The target is a bacterial methylated-DNA--[protein]-cysteine S-methyltransferase.

Target sequence: MNFKEKVIKIVKAIPKGKVLSYGQVASLAGFPRGARHVGGVLMTESEKFKLPWHRVINAQGGLSTYRLGFASLQKRKLQKEGLKFNQKEKIKLKEYTWEPSASFLTKIGFSDEEALKELERQNT

Starting nanobody, numbered sequentially along the chain: QVQLVESGGGLVQAGGSLRLSCAASGSISNILWVGWYRQAPGKQRELVATILGDGYTLYADSVKGRFTISRDNAKNTVYLQMNSLKPEDTAVYYCRHVVAGPVGNISYWGQGTQVTVSS

The structures and effects described here were all predicted by computation, and none was measured experimentally.

The first design carried Y56→R in the nanobody's CDR2, and predicted binding was essentially unchanged. The tyrosine had rested against target S103 and T106 and hydrogen-bonded to T106, whereas arginine kept only the S103 contact. Nearby, binder L52 gained contact with target A102, while binder L47 and L58 lost touch with target E120 and A115, respectively. The bond to T106 was apparently dispensable. The starting sequence remained the running best.

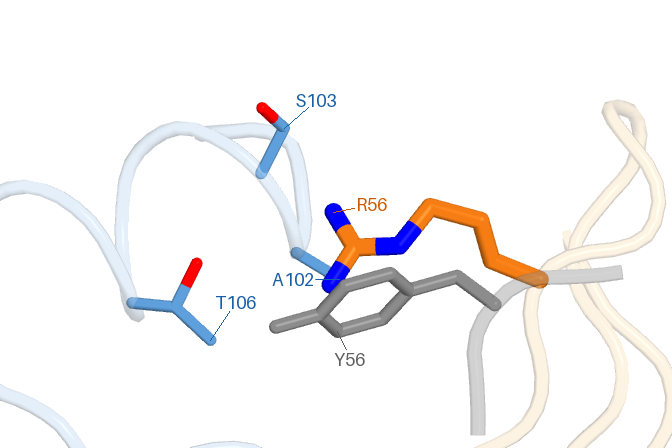
Y56→R beside target A102, S103 and T106, with the old side chain in gray, the new one in orange and target residues in blue. The close-ups each come from a single predicted structure, whose polar contacts are dashed; the discussion ignores those that don't recur across predictions.

P102→R, in CDR3, made no appreciable difference to predicted binding. Neither proline nor arginine made lasting contact with the target, so the added charge probably had no partner. The mutation was not kept.

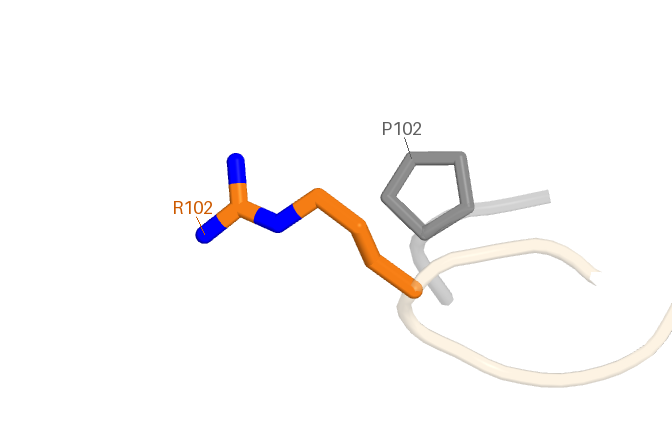
P102→R, with no target residue near enough to be drawn.

The CDR2 mutation L58→F was predicted to diminish binding. Leucine had nestled against the helical target residues D112, A115 and L116. With phenylalanine, no reliable binding arrangement emerged, so its contacts could not be assessed. A rigid ring may have been too bulky for this space. Leucine stayed.

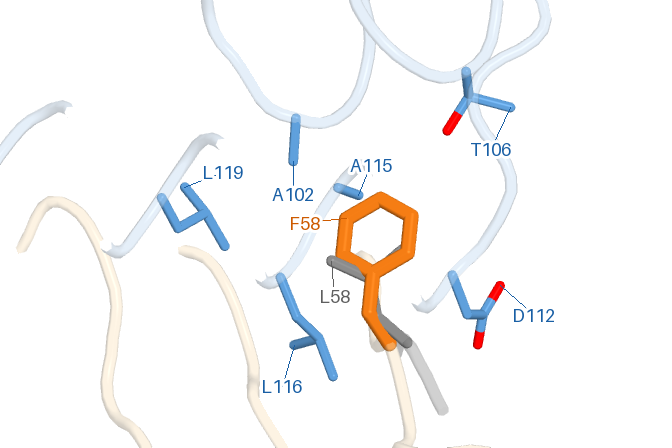
L58→F among target A102, T106, D112, A115, L116 and L119.

With L52→D, also in CDR2, predicted binding was greatly improved. Leucine had only grazed target A102, S103 and L119, and aspartate lay just as lightly against S101, A102 and S103. The clearer changes were elsewhere: binder Y56 and L58 both gained contact with target A102, and binder N105 formed a hydrogen bond to target E99, although W33 lost its contact with target N123. The short, polar side chain may have let CDR2 settle more closely, but its own contacts did not explain so large a gain. This design became the running best.

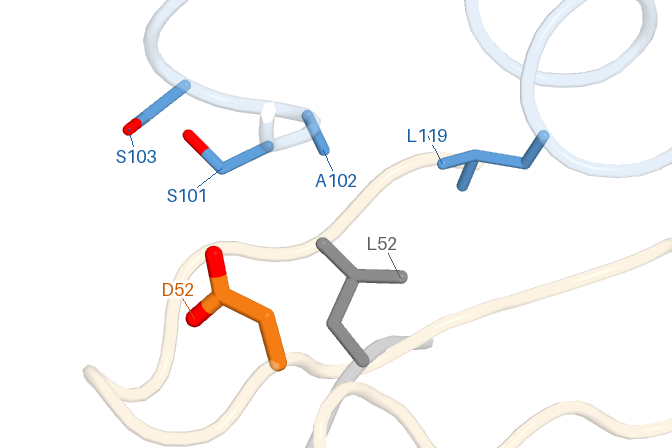
L52→D near target S101, A102, S103 and L119.

Y59→F in CDR2 left predicted binding about the same. Both residues hydrogen-bonded to target D112 through the binder's backbone, an interaction that did not require the tyrosine hydroxyl. The running best kept Y59.

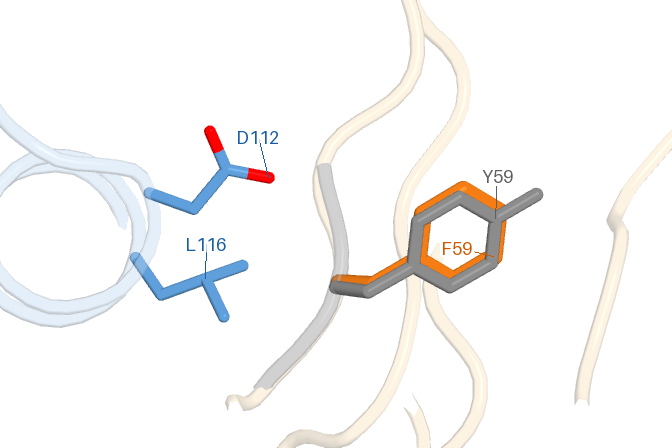
Y59→F beside target D112 and L116.

In CDR1, W33→V was predicted to diminish binding sharply. Tryptophan had lain against the hydrophobic target residue L119, whereas the much smaller valine made no persistent contact. The contact of binder L47 with target E120 and the backbone bond from Y59 to target D112 also disappeared, suggesting that the large ring helped seat the wider interface. The mutation was discarded.

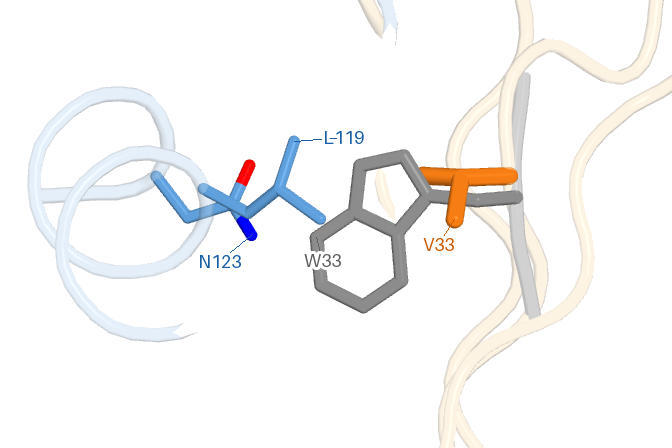
W33→V opposite target L119 and N123.

The next design tried W33→L, and predicted binding was greatly reduced. Leucine merely brushed target L119 and N123, and binder L47 again lost contact with target E120. Hydrophobicity alone was apparently insufficient without the reach and broad face of tryptophan, which was retained.

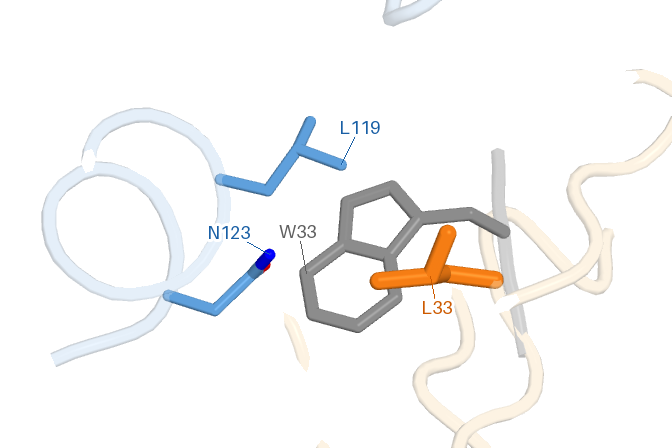
W33→L opposite target L119 and N123.

Y59→R had little effect on predicted binding. Arginine made only glancing contact with target D112 and L116, and the backbone hydrogen bond to D112 was lost. No salt bridge formed despite the opposite charges. That backbone bond therefore seemed inessential by itself, and the running best stood.

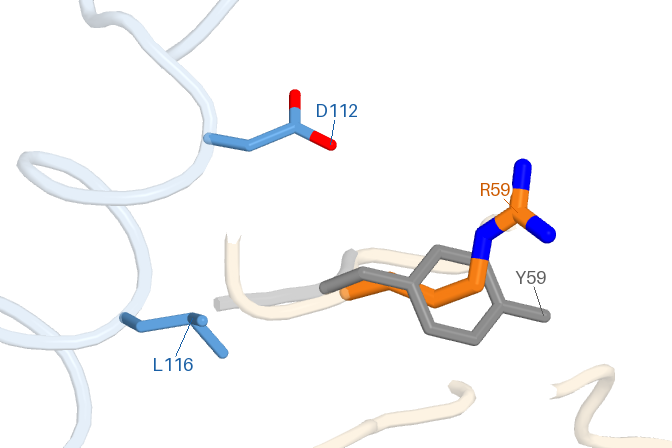
Y59→R beside target D112 and L116.

Predicted binding was likewise unchanged by V103→F in CDR3. Valine had rested against target E95, while phenylalanine only skimmed K94 and E95. These charged residues probably offered a nonpolar ring little to bury against, and the mutation was not adopted.

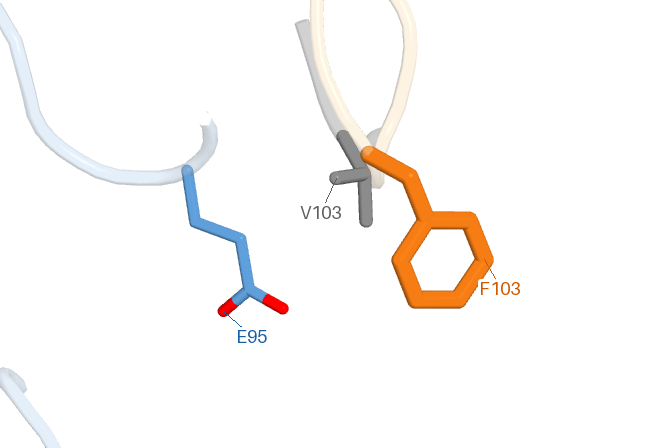
Binder V103→F near target E95.

Back in CDR2, Y56→T was predicted to boost binding. Threonine preserved the contacts with target A102 and S103 but gave up those with T106, including the hydrogen bond. Its neighbors gained: binder D52 now pressed against target A102 and hydrogen-bonded to the backbone of S103, and binder D54 also hydrogen-bonded to S103. A compact residue at position 56 plausibly let the loop approach more closely, which the long arginine would not have allowed. This design became the running best, carrying both D52 and T56.

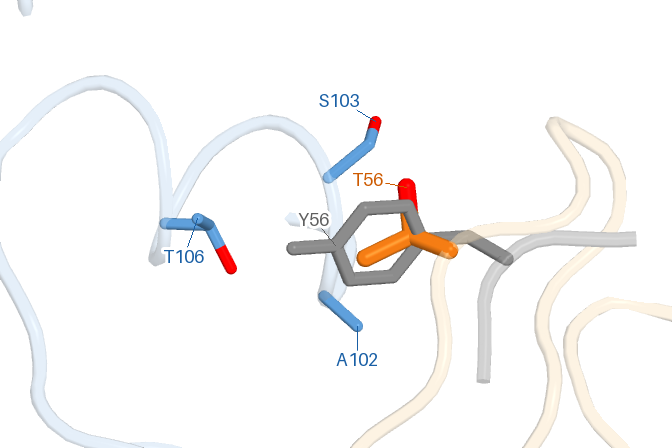
Y56→T beside target A102, S103 and T106.

For L58→Y, predicted binding was severely reduced. Leucine by now touched target A102 as well as D112, A115 and L116, and its replacement left no dependable model of the complex. Together with the phenylalanine result, this suggested a site too confined for an aromatic ring. L58 was kept.

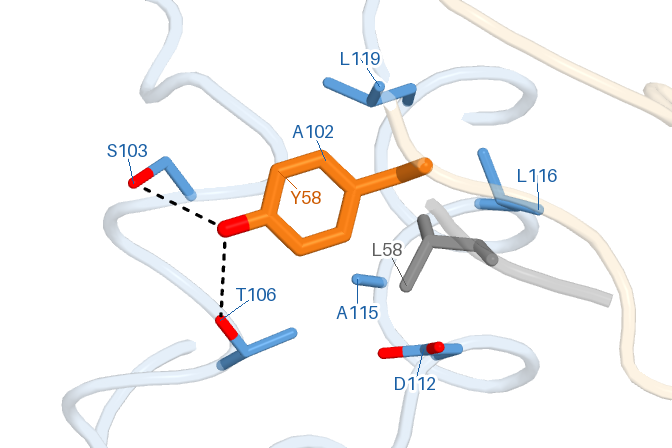
L58→Y among target A102, S103, T106, D112, A115, L116 and L119.

A design combining D54→S and L58→Q in CDR2 with V103→D in CDR3 was predicted to diminish binding. Serine lost the aspartate's hydrogen bond to target S103 and scarcely reached that residue. Glutamine retained the leucine's contacts and added a hydrogen bond to target T106. Aspartate at binder position 103 lost even the faint contact with target K94 and E95. Binder D52 and T56 both came away from target A102, so a looser CDR2 may have outweighed the new bond, though no single mutation could be blamed. None was carried forward.

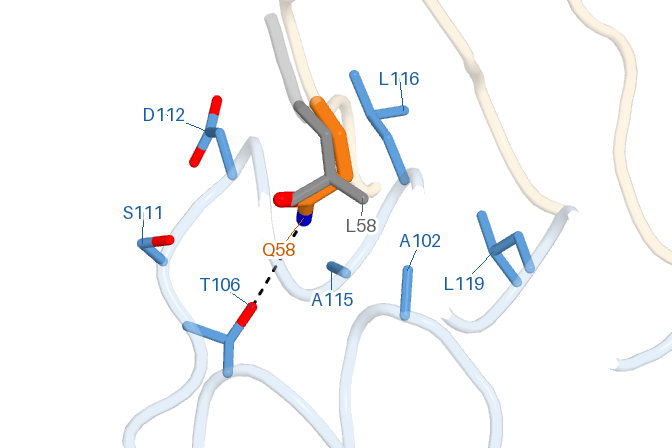
L58→Q among target A102, T106, S111, D112, A115, L116 and L119.

When T56→M, Y59→D and V103→W were made together, predicted binding was greatly reduced. Methionine touched target S103 and T106 in place of A102 and S103. D59 kept the backbone bond to target D112 but brought a like charge close to it, and W103 lay against target E95. Binder D52 also lost contact with target A102, and binder D54 lost its hold on target S103. Both a displaced loop and charge repulsion could have contributed. The running best was unaltered.

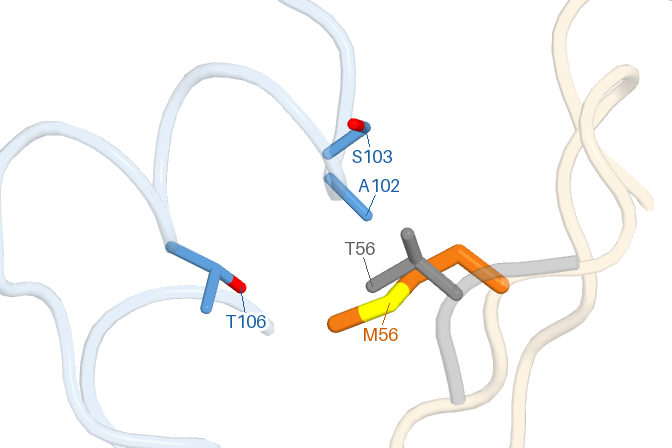
T56→M beside target A102, S103 and T106.

Another design joined L32→K and V34→Q in CDR1 with G104→R in CDR3, and predicted binding was improved. Leucine had made no regular contact, but lysine formed a salt bridge with E99 in a target loop. Binder positions 34 and 104 had no stable target contact before or after. The salt bridge was the most visible explanation, although the mutations were not tested separately and indirect effects remained possible. All three entered the running best.

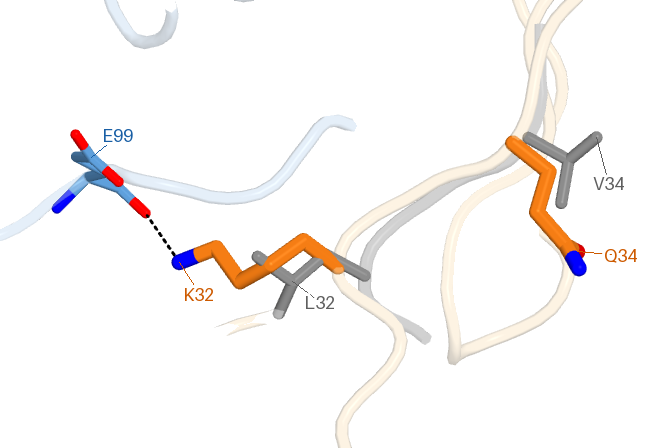
L32→K and V34→Q, shown with target E99.

The combination of K32→L, W33→Y and D52→L was predicted to diminish binding markedly. The salt bridge to target E99 vanished. Tyrosine at position 33 still contacted target L119 and also reached N123. L52 touched target A102 and S103, but its hydrocarbon side chain could not replace the aspartate's hydrogen bond. Binder T56 lost contact with both of those residues, and L58 with A102. The decline agreed with the earlier advantage of aspartate at position 52, but the tyrosine's own effect could not be separated. The design was set aside.

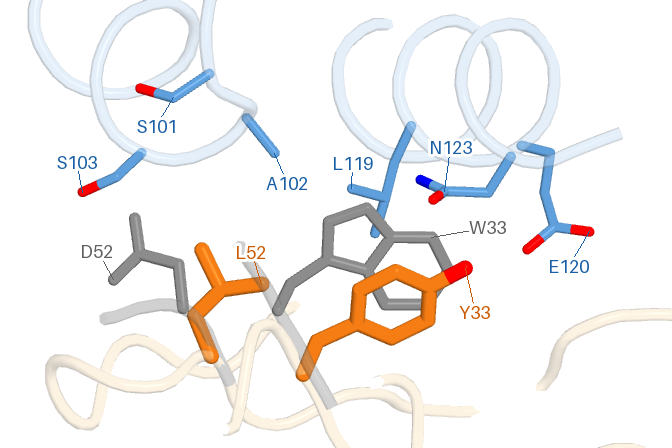
D52→L and W33→Y near target S101, A102, S103, L119, E120 and N123.

With D52→N, L58→I and Y59→D, all in CDR2, predicted binding was again greatly reduced. Asparagine, although similar in size to aspartate, only grazed target S101 and S103, losing the A102 contact and the hydrogen bond. Isoleucine kept the leucine's contacts except for target A115. D59 lost its backbone bond and lay loosely against target D112 and L116, while binder T56 parted from target A102. Charge and precise shape may both have mattered, but their shares were unresolved. These mutations were not kept.

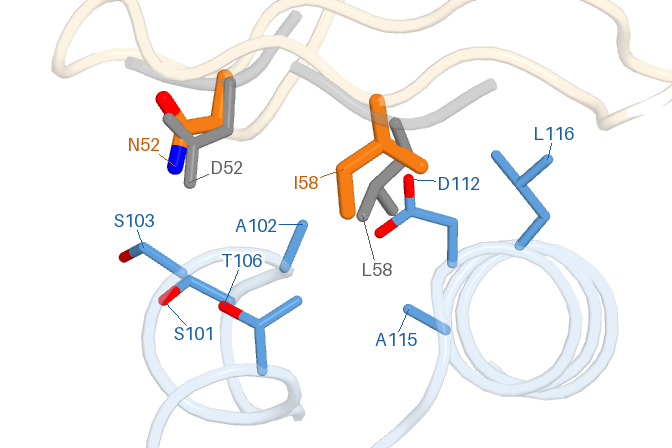
L58→I and D52→N among target S101, A102, S103, T106, D112, A115 and L116.

The best design overall therefore carried L32→K, V34→Q, L52→D, Y56→T and G104→R. Its interface was modelled with confidence, and its predicted binding was greatly improved over the start.

Final nanobody: QVQLVESGGGLVQAGGSLRLSCAASGSISNIKWQGWYRQAPGKQRELVATIDGDGTTLYADSVKGRFTISRDNAKNTVYLQMNSLKPEDTAVYYCRHVVAGPVRNISYWGQGTQVTVSS

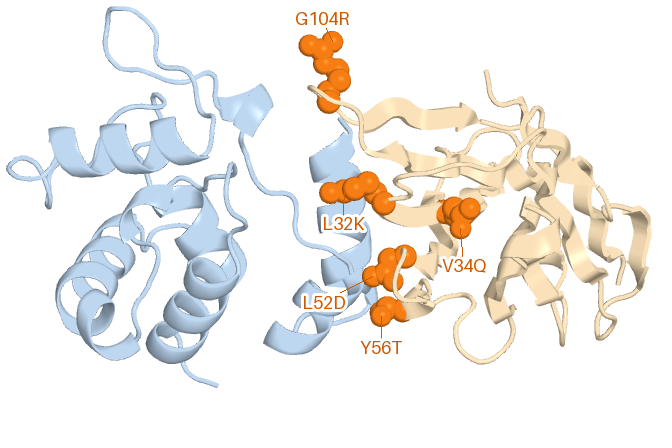
The whole final complex, with the target in pale blue, the binder in pale orange and side chains that differ from the start as orange spheres.

Against this target, the predictions favored a binder that covered the hydrophobic helical patch of A115, L116 and L119. Tryptophan at binder position 33 and leucine at 58 served best, supported by L47 and T50. Beside target A102 and S103, the predictions favored short polar side chains: aspartate at 52, bonding to the target backbone, and threonine at 56. Lysine at 32, paired with target E99, was part of a favorable combination. Other polar contacts, never tested by mutation, ran from binder Y37 to target E120, K64 to D112, the D61 backbone to E113, and N105 to E99 and N123.

The predictions disfavored smaller aliphatic residues at binder position 33, aromatic rings at 58, and combinations that drew CDR2 away from target A102 and S103. Aspartate at 59, near the acidic target D112, appeared only in designs with much weaker predicted binding, though never alone. The single substitutions tried at binder positions 59, 102 and 103 were tolerated but offered no predicted gain.